The binder in this case covered a mixed surface on a CoA-binding domain-containing protein, where helices and loops brought nonpolar side chains together with acidic and basic ones. It was a 90-residue minibinder that met this surface with its first helix, the start of its second helix, a strand and several loops.

Target sequence: MLEEAIQKKIWAVVGATNNKDKFGCKIYNRLVKAGYEVYPVNPGITEIDGAKCYASLAELPVTPQVVNVVVPTKIAVETVKSAAEKGTKIVWLQPGADKPEVVQAAEEAGLEVIQDCVLTRIFVKK

Starting binder sequence: QEVPFRFKPPPNSGVSERDLYESTLPRLMGEHDLSGMSMREGVAALEERRKANPGIVRTRQVIDGRTRRVRMTSEQLAEFLARMKELLNQ

Predicted complex (target, then binder):
Amino acid sequence: MLEEAIQKKIWAVVGATNNKDKFGCKIYNRLVKAGYEVYPVNPGITEIDGAKCYASLAELPVTPQVVNVVVPTKIAVETVKSAAEKGTKIVWLQPGADKPEVVQAAEEAGLEVIQDCVLTRIFVKK
Amino acid sequence: QEVPFRFKPPPNSGVSERDLYESTLPRLMGEHDLSGMSMREGVAALEERRKANPGIVRTRQVIDGRTRRVRMTSEQLAEFLARMKELLNQ
């Protein structure tokens, strides 16, 4: 559930970027600033703010407890399958990444699915 | 059940206006098959689609810690997109 996922410390953000006009930039930065251990995943990027960016979930050195998905539908479908293969149990589908076919693929892979937005649920301490 | 679209977050919710808008825009973009675009491109594309197809738009927002179905008139969508563009320029 939502509260369980928020308490997990190790996250991946598939769709993380340093492009400020991209939603994945907002999500990645919020989670980092809120104190999570965040692994950015984007095949087009090698580094974000001094942190290594991984080309795929398979390349991560750890199994993330939550995979946050902020990519277009076709990529999101493949992402949830990759998350299950990595051993992740929870996928968090951002607004725009949570079309029914993505939810269905995640459920068929045996994943717990969250359809919500980090920006309205996870806050940085003042 | 659908509730009216909300331009401002509830007081003391911890959600900023920007957070509300940045959680809403990508859902609108996804509903119009625009989710591969940048936020600025998405705003421009939604503006053009609104002009071509004025009418009620339905989406979702987080209101009072709950995700709710909301309806937007064409005028409300225009107002949302204009404000989103302003926020992106900050």
């Amino acid at each position: 559930m939502l509260e369980e996922a928020i308490q997990k410390k190790i996250w991946a953000v598939v769709g993380a970027t340093n492009n400020k006009d991209k939603f994945g930039c907002k999500i990645y930065n919020r989670l980092v600033k809120a104190g999570y251990e965040v692994y950015p995943v984007n095949p087009g990027i090698t580094e974000i703010d001094g942190a290594k960016c991984y080309a795929s979930l398979a390349e991560l050195p750890v199994t993330p407890q939550v995979v946050n998905v902020v990519v277009p539908t076709k990529i999101a479908v493949e992402t949830v399958k990759s998350a299950a293969e990595k051993g992740t149990k929870i996928v968090w589908l951002q607004p725009g990444a949570d079309k029914p076919e993505v939810v269905q693929a995640a459920e068929e892979a045996g994943l717990e699915v969250i359809q919500d937005c980090v920006l309205t649920r996870i806050f940085v301490k003042k | 059940q659908e509730v009216p679209f909300r331009f401002k977050p509830p007081p003391n919710s911890g959600v900023s206006e920007r957070d509300l808008y940045e959680s809403t825009l990508p859902r609108l973009m996804g509903e119009h098959d625009l989710s591969g675009m940048s936020m600025r491109e998405g705003v421009a594309a939604l503006e053009e689609r609104r002009k071509a197809n004025p009418g009620i738009v339905r989406t979702r927002q987080v209101i009072d810690g709950r995700t709710r179905r909301v309806r937007m008139t064409s005028e409300q969508l225009a107002e949302f997109l204009a404000r989103m563009k302003e926020l992106l320029n900050q």

Every structure and outcome here reflects how a structure prediction model saw the interface, and none was measured in a laboratory. Each candidate was made from the running best, initially the starting design, and was compared with it.

The first candidate carried T67Y, in the binder's second strand, where threonine only grazed target D116 and R121. It scored level with the starting design and was not kept. The tyrosine lay against target Q115 and D116, but this closer contact apparently added little.

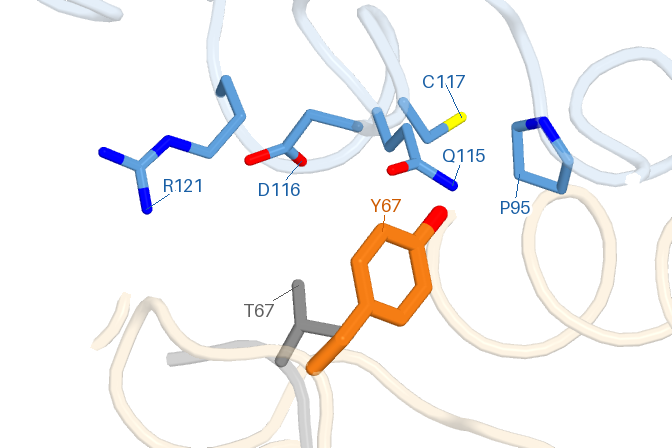
T67Y near target Q115, D116 and R121, with the old side chain in gray, the new one in orange and target residues in blue. Throughout, dashed lines are the polar contacts of just the one model drawn; the text counts only contacts that most of the models share.

V15Q changed a binder loop valine that rested on target T120 and F123. The prediction was essentially unchanged, and valine stayed. Glutamine held on to F123 alone, while binder D19 left target L119 and binder R27 lost its salt bridge to target D98. New contacts, from binder M39 to target K22 and from binder V62 to target R121, may have compensated.

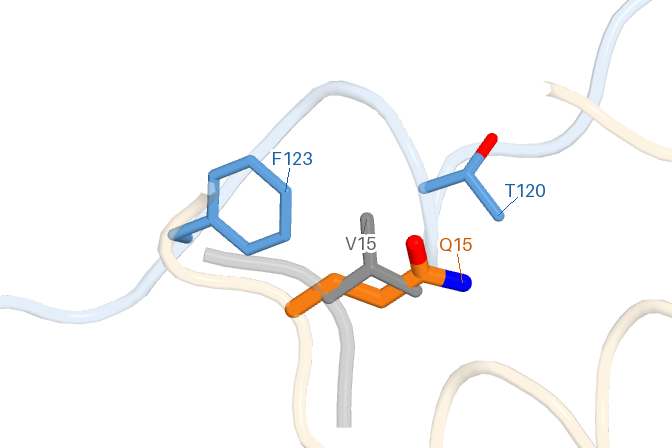
V15Q beside target T120 and F123.

R40E reversed a charge in the binder's second helix, where arginine met target D21 through packing, a salt bridge and a backbone hydrogen bond. The candidate scored far below the running best and was discarded. Glutamate found no steady partner, and the links from binder D33 and G36 to target K99 and K22, respectively, also disappeared. Repulsion between the new carboxylate and target D21 probably unsettled this whole stretch.

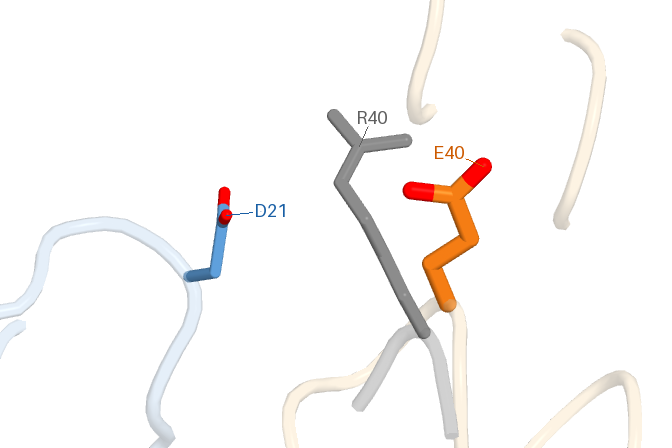
R40E with target D21.

In the binder's first helix, R27I replaced an arginine that lay against target P95 and paired with target D98. This candidate came out far behind, so arginine remained. The binder shifted its pose, bringing the isoleucine onto target T120 and moving binder S23 from target C117 to F123. Since the D98 salt bridge had vanished harmlessly with V15Q, the likelier cause was the wider rearrangement that came with a short, branched, nonpolar side chain.

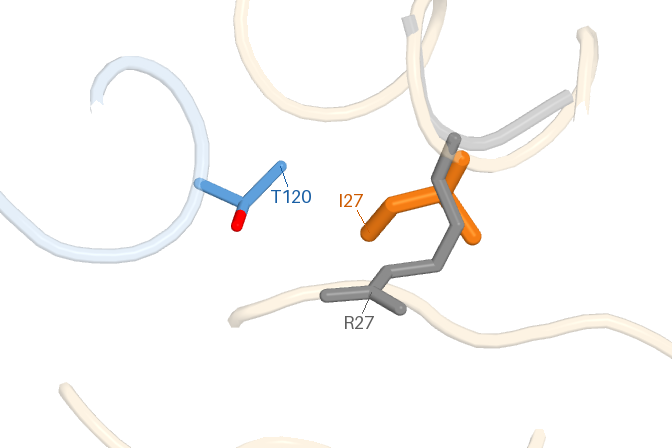
R27I near target T120, with the old binder laid onto the new pose.

V62L lengthened a side chain in the binder's first strand that touched target T120. It scored above the starting design and became the running best. Leucine contacted target D116 and C117, and binder M39 gained a contact with target K22. The extra reach plausibly let the strand meet the target more comfortably.

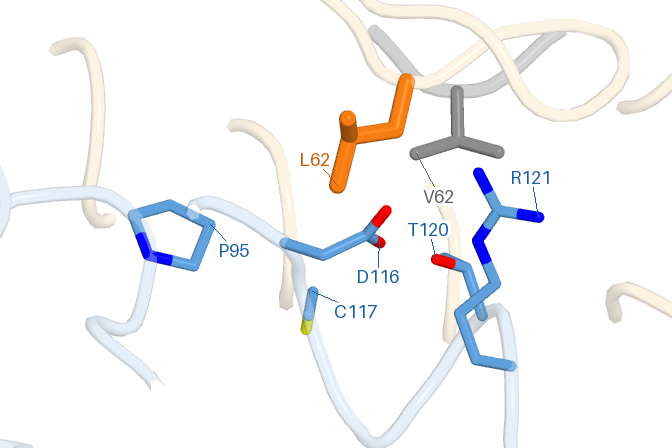
V62L among target D116, C117, T120 and R121.

S35T added a methyl group to a binder loop serine that sat against target P72. The candidate was expected to be a much weaker binder and was dropped. Threonine kept P72 and both touched target G96 and hydrogen-bonded to its backbone, but binder L62 lost target D116 and C117. The local gain may have come at the expense of the fit elsewhere.

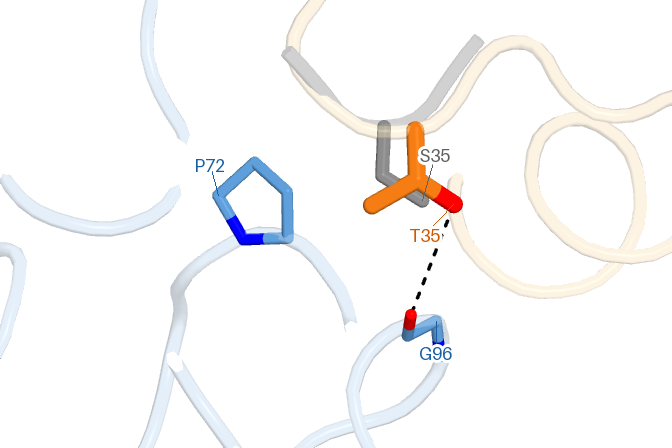
S35T beside target P72 and G96.

In the same binder loop, D33G removed an aspartate that formed a salt bridge with target K99. The result was about even, and the running best stood. Glycine had no lasting contact. Binder S38 and R40 gained hydrogen bonds to target D21 as R40 lost its salt bridge there, and binder L62 moved from target D116 and C117 to T120. The ion pair with K99 appeared dispensable, as pairs exposed to water often are.

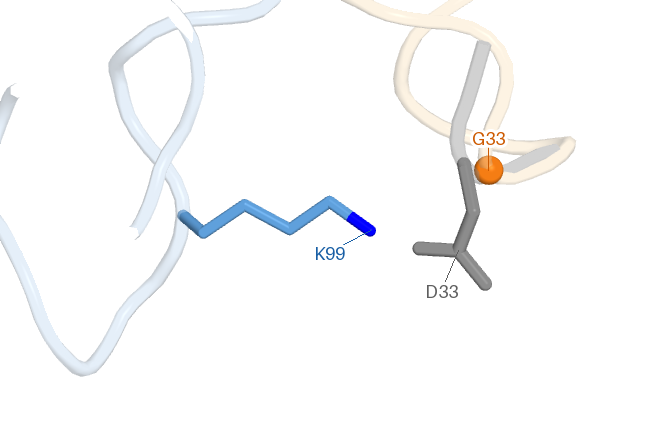
D33G with target K99.

S35W put a large aromatic ring in place of the binder serine next to target P72. It came out behind in the prediction and was set aside. Tryptophan spread across target F23, V70, V71, P72 and G96 and hydrogen-bonded to the backbone of target P95. Both replacements had thus added contacts yet fared worse, suggesting that serine suited the shape of this loop. Bulk alone could not explain it, because the smaller threonine had cost more.

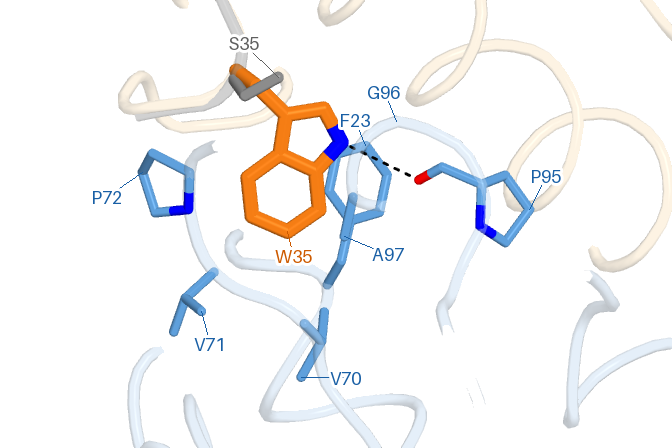
S35W among target F23, V70, V71, P72, P95 and G96.

D19E extended an acidic side chain in the binder's first helix, where aspartate paired with target R30 and leaned on target L119. The candidate fell far below the running best and was not retained. Glutamate preserved the salt bridge but lost L119, binder M29 parted from target F23, and binder L62 traded target D116 and C117 for T120. The shorter aspartate seemed able to satisfy charge and packing together, whereas the longer chain satisfied only charge.

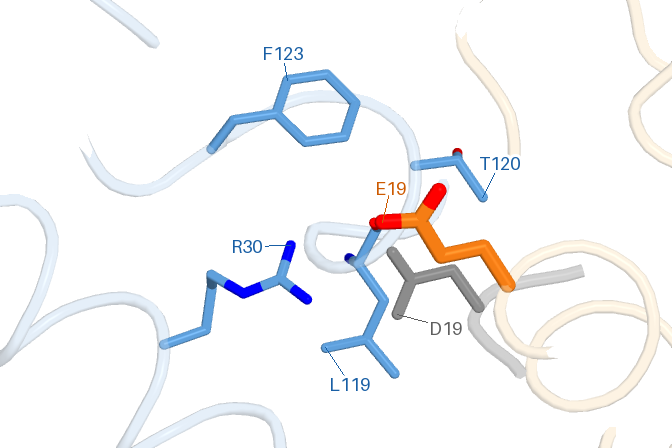
D19E near target R30 and L119.

One helical turn along, E22K replaced a binder glutamate that lay against target K26 and formed a salt bridge with it. The prediction placed this candidate far behind, and glutamate was kept. The binder could no longer be positioned reliably, so no new contacts could be assigned. A lysine facing target K26, with binder R18 already nearby, probably concentrated too much positive charge.

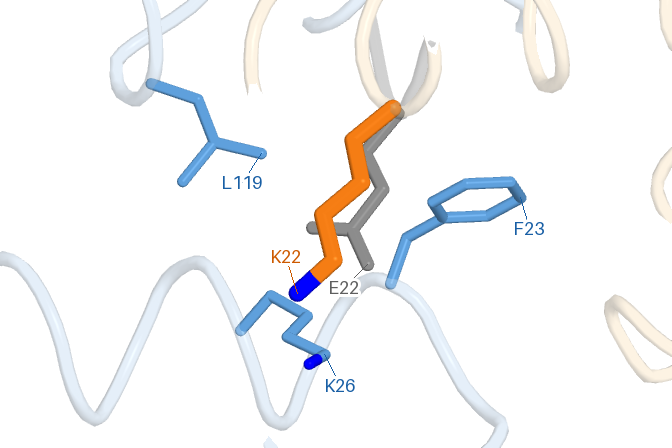
E22K laid onto the earlier design's pose, near target F23, K26 and L119.

P26Q exchanged a proline within the binder's first helix that contacted target F23 and P95. The candidate came out ahead, and the substitution joined V62L in the running best. Glutamine kept both contacts and added a hydrogen bond to target Q94, although binder R27, S35 and L62 lost their respective links to target D98, P72 and D116. The benefit could have come from reaching further into the site, or from removing proline, which lacks the amide hydrogen used in helical bonding.

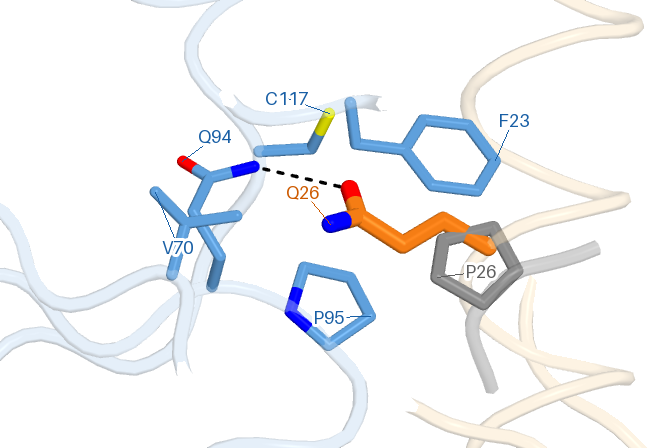
P26Q among target F23, Q94 and P95.

N53E introduced a negative charge at a binder loop position with no persistent target contact. It scored about the same as the running best and was not adopted. Glutamate likewise found no partner, presumably because it lay too far from the interface.

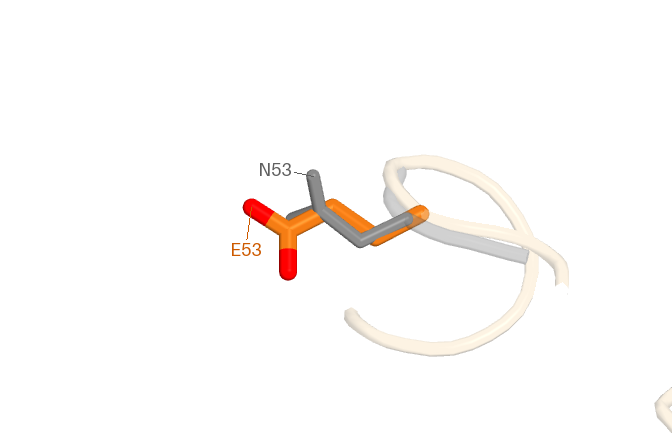
N53E, with no target residue close enough to be drawn.

L62Q placed a polar side chain in the binder's first strand, where leucine by then rested on target T120 and R121. The two designs were roughly tied, and leucine stayed. Glutamine hydrogen-bonded to target D116, and binder R27 regained its salt bridge with target D98. As both leucine and glutamine extend further than valine and lack its branch next to the backbone, shape seemed to matter here more than hydrophobicity.

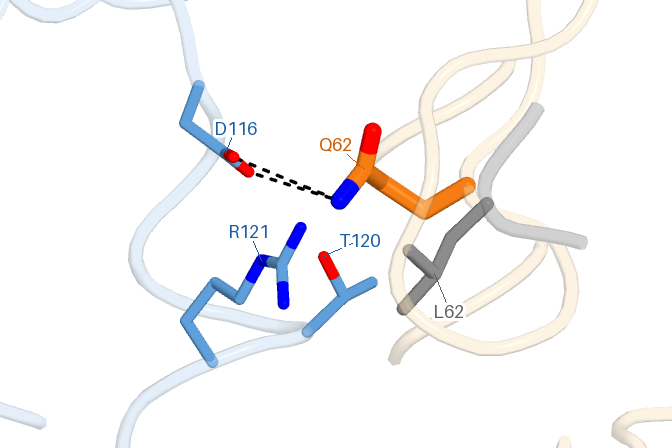
L62Q beside target D116, T120 and R121.

L20Y altered a leucine in the binder's first helix that had no regular contact with the target. The candidate was expected to be a stronger binder and became the running best. Tyrosine did not engage the target either, so the contacts left the gain unexplained. An effect on the binder's own fold was one possibility.

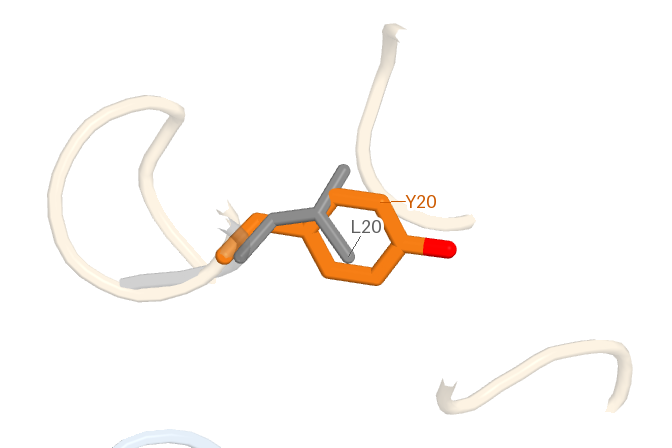
L20Y, with no target residue near enough to appear.

S23A removed the hydroxyl from a serine in the binder's first helix that touched target C117. The prediction hardly moved, and the substitution was not carried forward. Alanine made the same contact, implying that a small side chain sufficed with or without the hydroxyl.

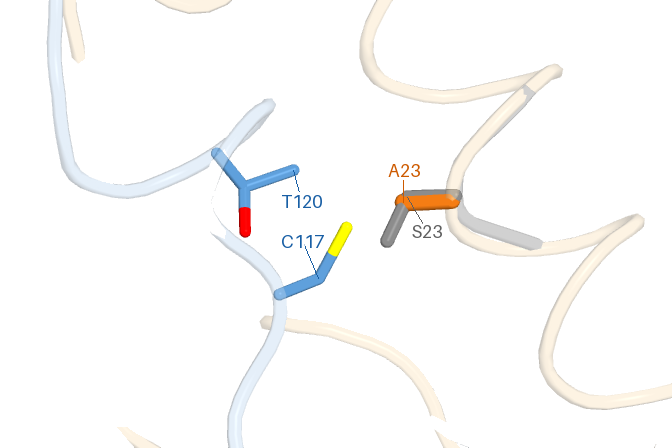
S23A near target C117 and T120.

R40K exchanged one basic residue for another in the binder's second helix, where arginine at this stage held target D21 through packing and a backbone hydrogen bond. The candidate scored on a par with the running best, which remained in place. Lysine reproduced both interactions. Set beside R40E, this suggested that the site accepted either positive side chain while disfavoring a negative one.

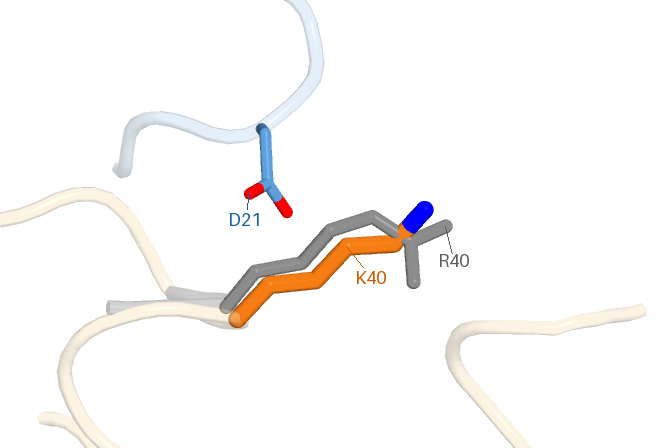
R40K with target D21.

Q26M replaced the binder glutamine that lay against target F23 and P95 and hydrogen-bonded to target Q94. It came out neither ahead nor behind, and glutamine was retained. Methionine fitted against target F23, Q94, P95 and C117 without the hydrogen bond. That bond was therefore probably not essential, and the earlier gain more likely reflected what the two residues shared: a long, flexible side chain and a backbone suited to a helix.

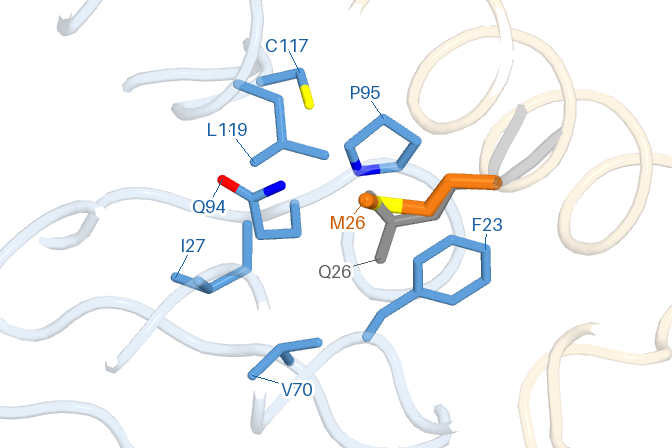
Q26M among target F23, Q94, P95 and C117.

The best design overall was L20Y+P26Q+V62L. It scored far above the starting design, and its interface was predicted with confidence.

Final binder sequence: QEVPFRFKPPPNSGVSERDYYESTLQRLMGEHDLSGMSMREGVAALEERRKANPGIVRTRQLIDGRTRRVRMTSEQLAEFLARMKELLNQ

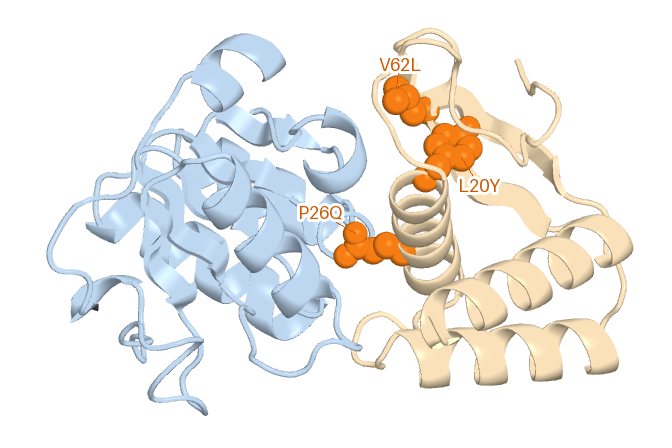
The whole final complex, with the target in pale blue, the binder in pale orange and the side chains changed by L20Y+P26Q+V62L as orange spheres.

Against this target, the predictions favored a first helix whose charges complemented the surface. Binder D19 paired with target R30 while touching L119, and binder E22 paired with target K26. Binder R27 lay on target P95 and, in the final design, paired with target D116. Between these charges, the preferred residues were a small one at binder position 23, against target C117, and glutamine or methionine at position 26, over target F23 and P95. A second anchor formed around target D21, held by binder S38, M39 and either arginine or lysine at position 40. Binder L25, M29 and M39 also covered target F23, although none of them was varied.

Elsewhere in the binder, the predictions favored leucine or glutamine at position 62, serine at 35 and, for no evident interfacial reason, tyrosine at 20. They were indifferent to the substitutions tried at 15, 33, 53 and 67. The changes to avoid, by the same predictions, were charge reversal at 22 or 40, a longer acid at 19, isoleucine at 27, and threonine or tryptophan at 35, even though both of those touched more of the target than serine did.